Mutating a minibinder against a Vibrio DUF3990 domain-containing protein

Target, a DUF3990 domain-containing protein from Vibrio: MSKIFYHGSDDYLPPGTKLRNCVDYEGKWGAAGFYRGLEYHRPNKFTAHKDSVFLVKELEDLEYAGGGEEYTFLVVPKGDVTKHDMYWSTKVTELMDSGFCVESDVVKEAALKYWSGEASEAPAWEYMCKEAIVLRVFDWDVDSSLIKDARTVLEQKKILRREQTLCPS

Starting binder: MYNKINFKGKTPGEIVFLHRSYMFSLAEQGYSKEEQYRKLAEFAERAYEQTGFLKFKKASERLALFESLARR

Computed backbone of the complex, before any changes:
């Protein structure tokens, strides 16, 4: 069963668009601590950041996963998807900014936790794949309202169920 | 201290990573999701005010929406 994710882009992407990394990711991020540190320690089985489409499962995480800000899309990844906690990429950047070299054990440890998919205490998940298919644009006015309404209905159902359980005669 | 950061002279990417670091710091301090979103929106708004980078105005607006959703 295909899973639905969110992807941010500065360009409008029609339904059916095949998303692949077409931005010079190396040129944009090549000097950044997270990129240098993560890619230096990337195990061979993982797709490189420069070859990846970045997705999130939670809209709240979209602001931190990189990508464009103009549009938000619902997408379905094609092929393998790997899951990574942005806490560890943030930690790599902080360590390198504080003066640790990329080869240090502390940078390596944080980078390998990123690649292994280890969860921090408060994880912020990003997902990587080689290709994704655009389903449609996410309408922040309409779709967010529908999410709020669905949460309200679920909470009402929980309350009614508890009242029926707690009202024995 | 994140509320005293001078954003002038920083690239958008540098500001994004400071914003991300702030988010994790707020979570570690035990703030509610509502309060985290409010503070993160304020950070983004200040970044926009100091730099003019529209991406942070949009980030501020989206984070304010998440604050509203978390309040309910």
């Amino acid at each position: 069963m295909s899973k639905i994710f969110y992807h941010g882009s500065d360009d409008y992407l029609p339904p059916g668009t095949k998303l692949r990394n077409c931005v010079d990711y190396e040129g944009k991020w090549g000097a950044a601590g997270f990129y240098r540190g993560l890619e230096y320690h990337r195990p061979n089985k993982f797709t490189a950041h420069k070859d990846s489409v970045f997705l999130v499962k939670e809209l709240e995480d979209l602001e931190y996963a990189g990508g464009g800000e103009e549009y938000t899309f619902l997408v379905v990844p094609k092929g393998d998807v790997t899951k990574h906690d942005m806490y560890w990429s943030t930690k790599v950047t902080e360590l390198m900014d504080s003066g640790f070299c990329v080869e240090s054990d502390v940078v390596k440890e944080a980078a390998l936790k990123y690649w292994s998919g280890e969860a921090s205490e408060a994880p912020a998940w990003e997902y990587m794949c080689k290709e994704a298919i655009v389903l449609r644009v996410f309408d922040w006015d309409v779709d967010s309202s529908l999410i709020k309404d669905a949460r309200t209905v679920l909470e009402q159902k929980k309350i009614l169920r508890r009242e029926q359980t707690l009202c024995p005669s | 201290m994140y509320n005293k950061i001078n954003f002038k002279g920083k690239t958008p990417g540098e500001i994004v990573f400071l914003h991300r670091s702030y988010m994790f710091s707020l979570a570690e301090q035990g703030y509610s999701k509502e309060e985290q979103y409010r503070k993160l929106a304020e950070f983004a708004e200040r970044a926009y005010e100091q730099t003019g980078f529209l991406k942070f105005k949009k980030a501020s607006e989206r984070l304010a929406l998440f604050e509203s959703l978390a309040r309910r």

All structures and binding effects here come from computation, not from experiment.

Problem 1. The starting binder is the first reference. What does the mutation Arg72His do at its C-terminus?

Solution. Predicted binding is improved, and this candidate becomes the reference. Arg72 only grazes target Glu155, while His72 brushes both Glu155 and Arg151. Binder Lys55 also shifts from target Glu69 to Gly67 and Gly68, but these small changes do not clearly explain the gain.

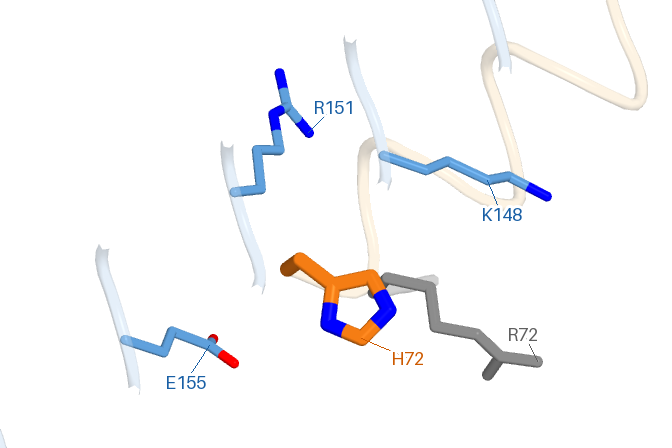
Arg72His, with the old side chain gray, the new one orange, and target Lys148, Arg151 and Glu155 blue. The close-ups each come from a single predicted structure, whose polar contacts are dashed; some don't hold up in repeat predictions, and the text doesn't count them.

Problem 2. How does Arg20Trp + Glu28Asn, in helix 1, fare?

Solution. It is predicted to bind far more weakly. Trp20 packs broadly but loses arginine's hydrogen bonds to target Ser89 and the Tyr64 backbone. Binder position 28 only skims the target either way, so the bulky ring is the likelier cause.

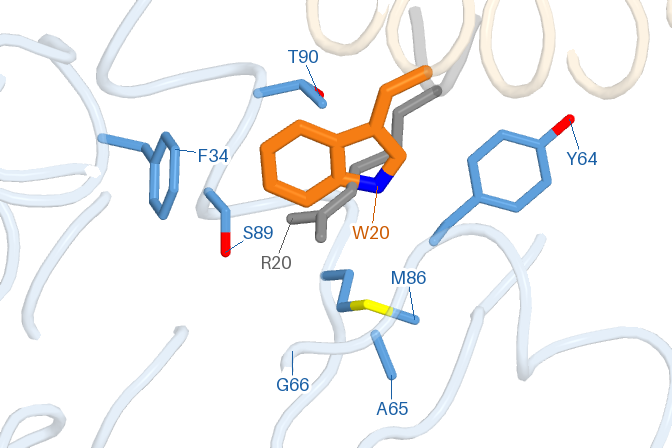
Arg20Trp beside target Phe34, Tyr64, Met86 and Ser89.

Problem 3. What follows from Phe24Tyr + Lys55Leu, in helices 1 and 3?

Solution. The candidate is much less likely to bind, by the model. In the reference, Phe24 rests against target Met86, Tyr87, Thr90 and Ala124, and Lys55 hydrogen-bonds to the backbone of target Gly67. The candidate cannot be placed reliably, so its contacts offer no explanation.

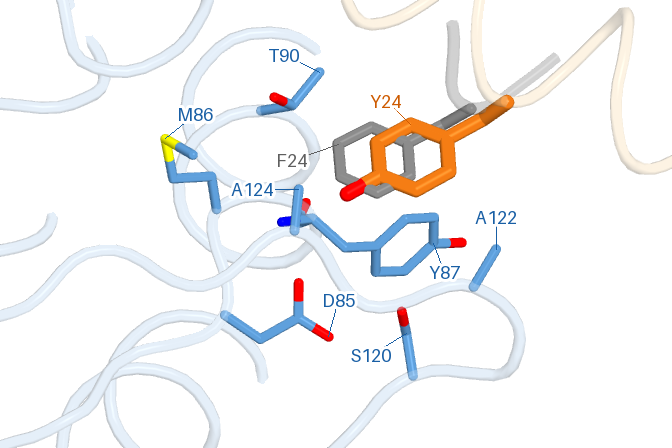
Phe24Tyr with target Met86, Tyr87, Thr90 and Ala124.

Problem 4. What happens in helix 1 with Phe17Ile + Phe24His?

Solution. Predicted binding is reduced. Phe17 covers target Trp29, Phe34, Thr90 and Thr93, whereas isoleucine reaches only Phe34. The more polar His24 gives up target Met86 and Ala124. Lost hydrophobic packing at either site could be responsible.

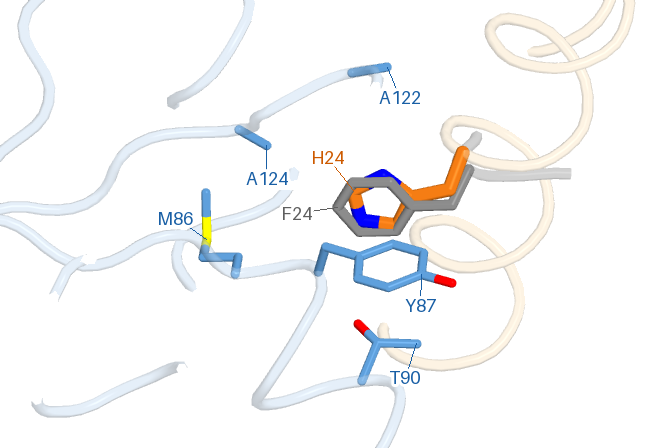
Phe24His near target Met86, Tyr87, Thr90 and Ala124.

Problem 5. How does Ser21Asp + Lys58His, in helices 1 and 3, compare?

Solution. The pair is expected to reduce affinity sharply. Asp21 replaces a hydrogen bond to target Glu94 with a like charge nearby, and His58 loses the salt bridge to target Glu70. Both seem poorly suited to these acidic partners.

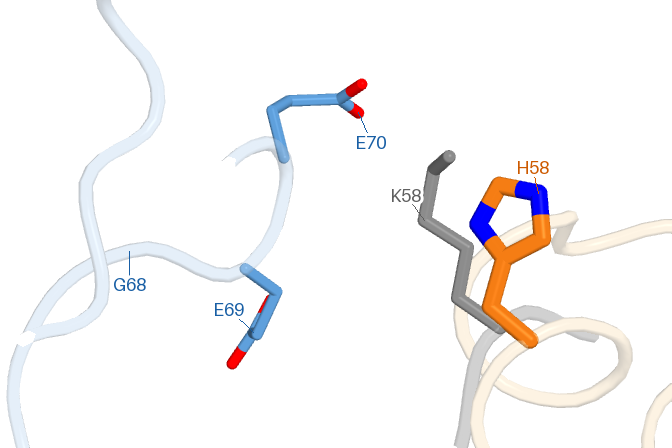
Lys58His beside target Gly68, Glu69 and Glu70.

Problem 6. What does Leu69Ile do near the end of helix 3?

Solution. Predicted binding is essentially unchanged, and the reference keeps leucine. Leu69 contacts target Ile147, Lys148 and Arg151, while isoleucine retains only Ile147, suggesting that the other contacts contribute little.

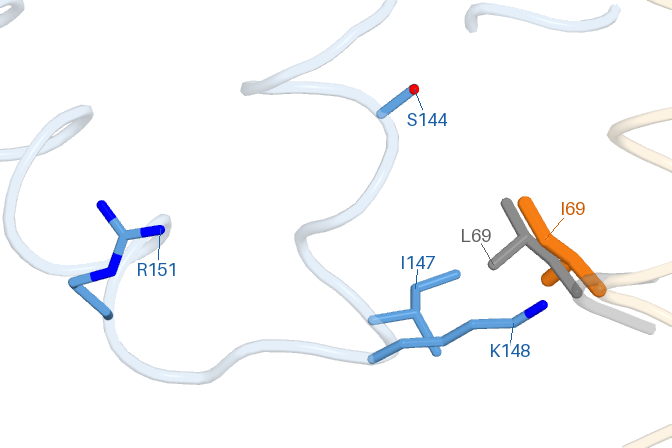
Leu69Ile with target Ile147, Lys148 and Arg151.

Problem 7. What is the effect of Arg20Thr + Lys55Thr?

Solution. Predicted binding is greatly reduced. The short Thr20 still meets target Tyr64 but loses Met86 and both of arginine's hydrogen bonds. Thr55 finds a replacement backbone bond, to target Gly68, so the shorter reach at binder position 20 may matter more.

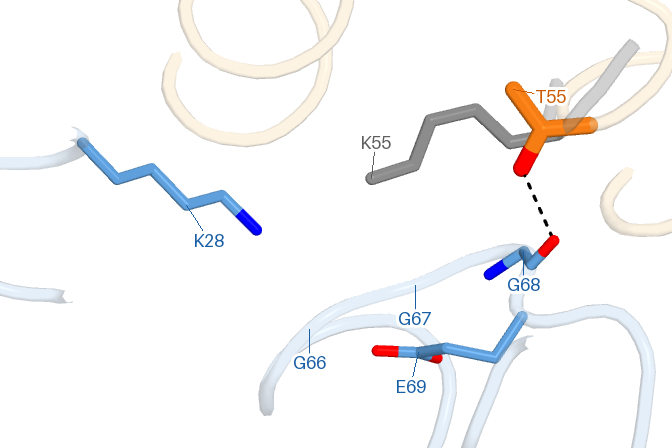
Lys55Thr near target Lys28, Gly67 and Gly68.

Problem 8. How does Phe24Tyr behave alone?

Solution. This candidate is predicted to bind much more weakly. Tyr24 packs against target Tyr87 and hydrogen-bonds to its backbone, but leaves Met86, Thr90 and Ala124. Accommodating the hydroxyl apparently costs more in packing than the new bond repays.

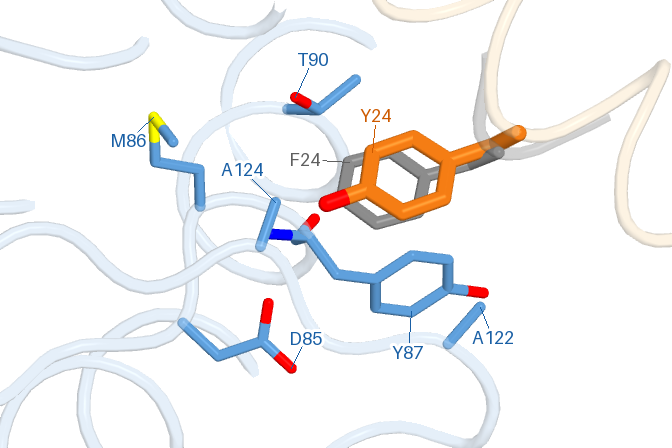
Phe24Tyr beside target Met86, Tyr87, Thr90 and Ala124.

Problem 9. What comes of Leu65Ser + His72Trp, in helix 3 and the tail?

Solution. The mutations are expected to reduce affinity. Leu65 lies against target Trp140, Ser144 and Lys148, whereas the small serine scarcely reaches Ser144. Trp72 picks up target Thr152, which probably cannot offset that lost packing.

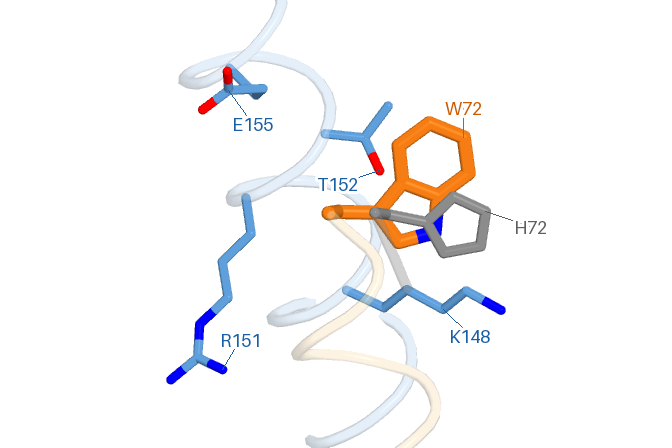
His72Trp with target Arg151, Thr152 and Glu155.

Problem 10. Where does Phe24Met stand against the reference?

Solution. It is less likely to bind, by the model. Met24 keeps target Tyr87 and reaches Lys91, but abandons Met86, Thr90 and Ala124. A flexible hydrophobic chain seems a poor substitute for the flat ring.

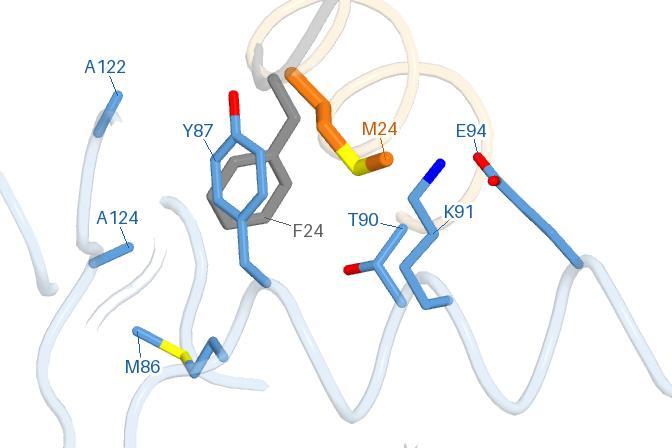
Phe24Met near target Met86, Tyr87, Thr90 and Lys91.

Problem 11. What happens with Arg20Lys + Phe66Leu, in helices 1 and 3?

Solution. The candidate is predicted to bind more tightly, and both mutations enter the reference. Lys20 preserves packing against target Tyr64 and Met86, though without arginine's hydrogen bonds. Leu66 meets target Leu59, Glu60 and Trp140, as phenylalanine does. In helix 2, binder Lys33 gains a salt bridge and Tyr37 a hydrogen bond, both to target Glu60. The smaller leucine may let that helix settle, but neither mutation is tested alone.

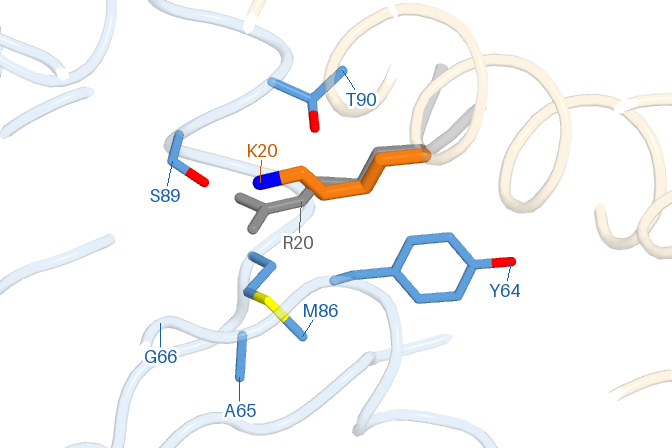
Arg20Lys beside target Tyr64, Met86 and Ser89.

Problem 12. How does Phe24Arg affect this reference?

Solution. Predicted binding is reduced by a wide margin. Arg24 holds on to target Tyr87 and Thr90 but loses Met86 and Ala124. Its charge is probably unwelcome on this largely nonpolar patch.

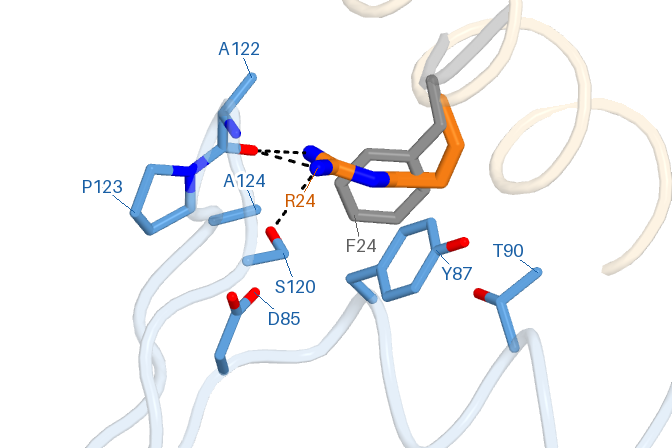
Phe24Arg with target Tyr87, Thr90 and Ala124.

Problem 13. What does Phe24Met do now that the binder carries Lys20 and Leu66?

Solution. It is expected to reduce affinity greatly. Here Met24 touches target Met86 and Tyr87 but misses Thr90 and Ala124. Fresh contacts from binder Ser68 and Leu69 apparently cannot make up for the ring.

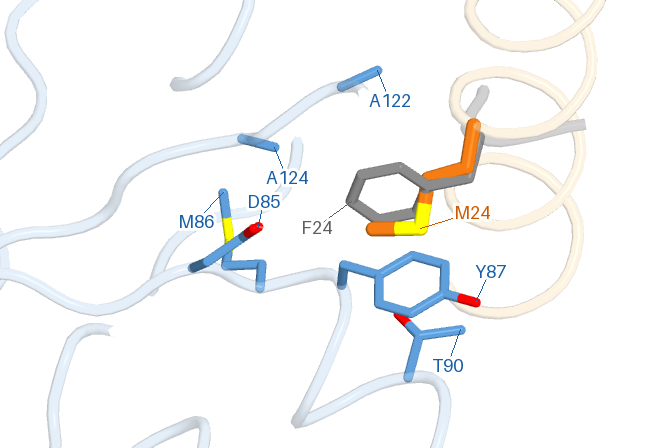
Phe24Met beside target Met86, Tyr87, Thr90 and Ala124.

Problem 14. How does Arg62Lys + Leu66Met, in helix 3, fare?

Solution. By the model, binding becomes far less likely. Lys62 keeps the salt bridge to target Glu63 but loses arginine's salt bridge and backbone hydrogen bond to Glu69. Met66 loses target Trp140. Arginine's forked tip and leucine's branched shape may both matter.

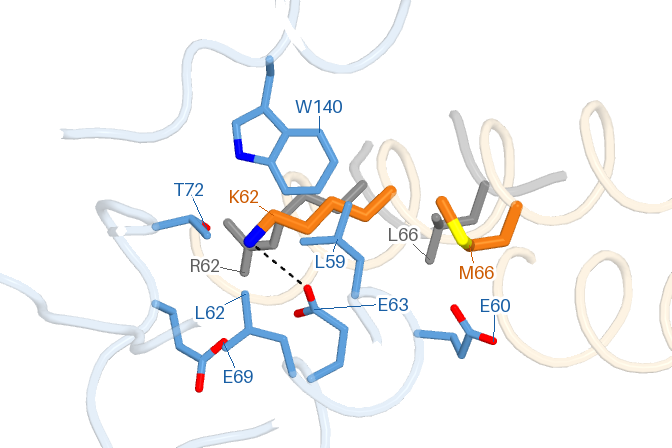
Arg62Lys + Leu66Met with target Leu59, Glu63, Glu69 and Trp140.

Problem 15. What follows from Lys20Ser + Ala59Leu, in helices 1 and 3?

Solution. The candidate is predicted to bind more weakly. Ser20 gains a hydrogen bond to target Thr90 but no longer reaches Met86, while Leu59, like alanine, contacts only target Glu63. Either the lost packing or extra bulk beside a charged group could be the cause.

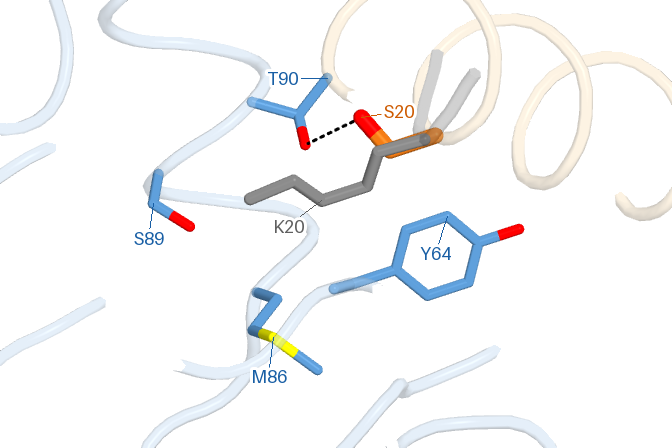
Lys20Ser near target Tyr64, Met86 and Thr90.

Problem 16. What is the effect of Leu65His + Leu66Glu?

Solution. Predicted binding is severely reduced. Both leucines lean on target Trp140 in the reference, and no dependable arrangement emerges for the candidate. Plausibly, polar side chains spoil this hydrophobic contact, and Glu66 repels target Glu60.

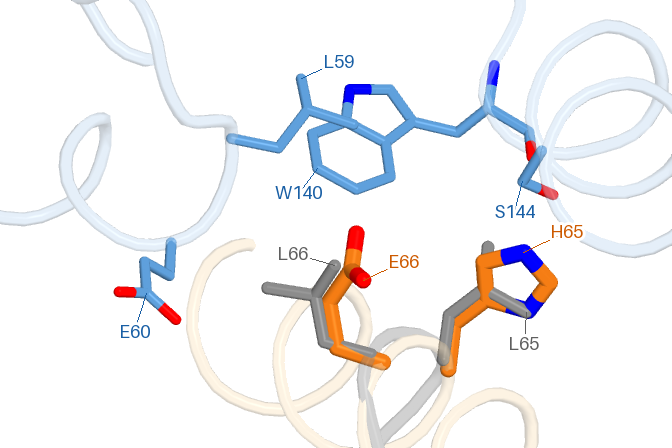
Leu65His + Leu66Glu overlaid on the reference pose, with target Leu59, Glu60, Trp140 and Ser144.

Problem 17. What comes of Gly13Leu + Lys20Arg, in helix 1?

Solution. The pair is expected to enhance affinity, and the candidate becomes the reference. Gly13 has no lasting contact, whereas Leu13 packs against target Trp29 and Phe34. Arg20 hydrogen-bonds to target Ser89, Thr90 and the Tyr64 backbone. Binder Phe17 and Ser21 also regain target Phe34 and Glu94, respectively. Added hydrophobic cover and hydrogen bonding may both help, though their shares cannot be separated.

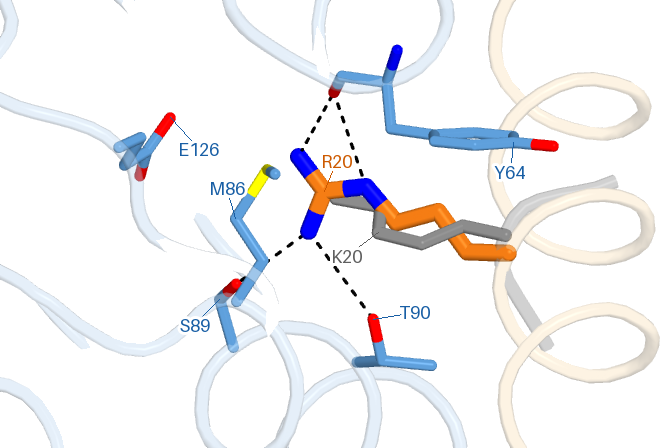
Lys20Arg beside target Tyr64, Met86, Ser89 and Thr90.

Problem 18. How does Phe17Met + Arg62Leu compare?

Solution. Predicted binding is reduced. Met17 keeps target Phe34 and Thr93 but drops Thr90. Leu62 still meets target Trp140, yet cannot form arginine's salt bridge to Glu63 or its hydrogen bond to the Glu69 backbone. Either loss could contribute.

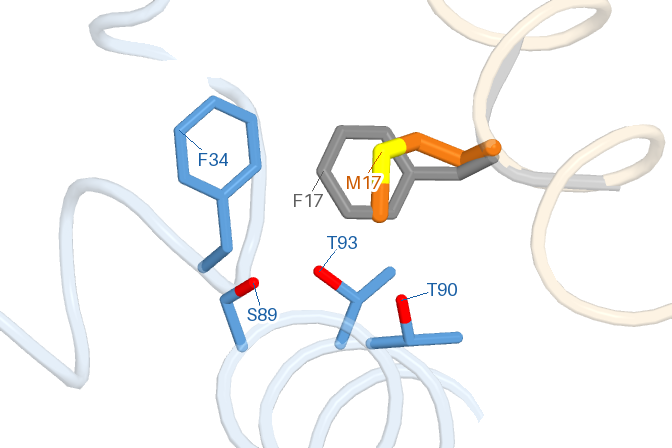
Phe17Met with target Phe34, Thr90 and Thr93.

The best design overall is the candidate from Problem 17. It differs from the start by Gly13Leu + Phe66Leu + Arg72His and is predicted to bind much more tightly.

Final binder: MYNKINFKGKTPLEIVFLHRSYMFSLAEQGYSKEEQYRKLAEFAERAYEQTGFLKFKKASERLALLESLARH

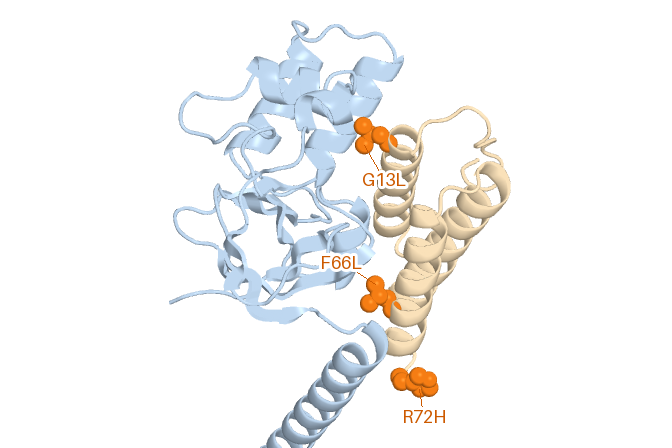
The final complex, with the target pale blue, the binder pale orange and side chains that differ from the start as orange spheres.

In helix 1, the predictions favor Phe24 against target Met86, Tyr87, Thr90 and Ala124, with hydrophobic Leu13 and Phe17 around target Phe34. They also favor a long, positive side chain at binder position 20, lying along target Tyr64 and Met86, and a neutral hydrogen-bond donor, Ser21, facing target Glu94.

In helix 3, they favor leucines at 65 and 66 against target Trp140, with Lys58 and Arg62 pairing with target Glu70 and Glu63. Binder position 69 tolerates isoleucine, and histidine is preferred to arginine at 72.

The clearest thing to avoid is replacing Phe24, even with tyrosine or methionine. With less certainty, since the evidence comes from paired mutations, the predictions also disfavor short residues or tryptophan at binder position 20, polar residues at 65 and 66, and acidic side chains facing the target's glutamates.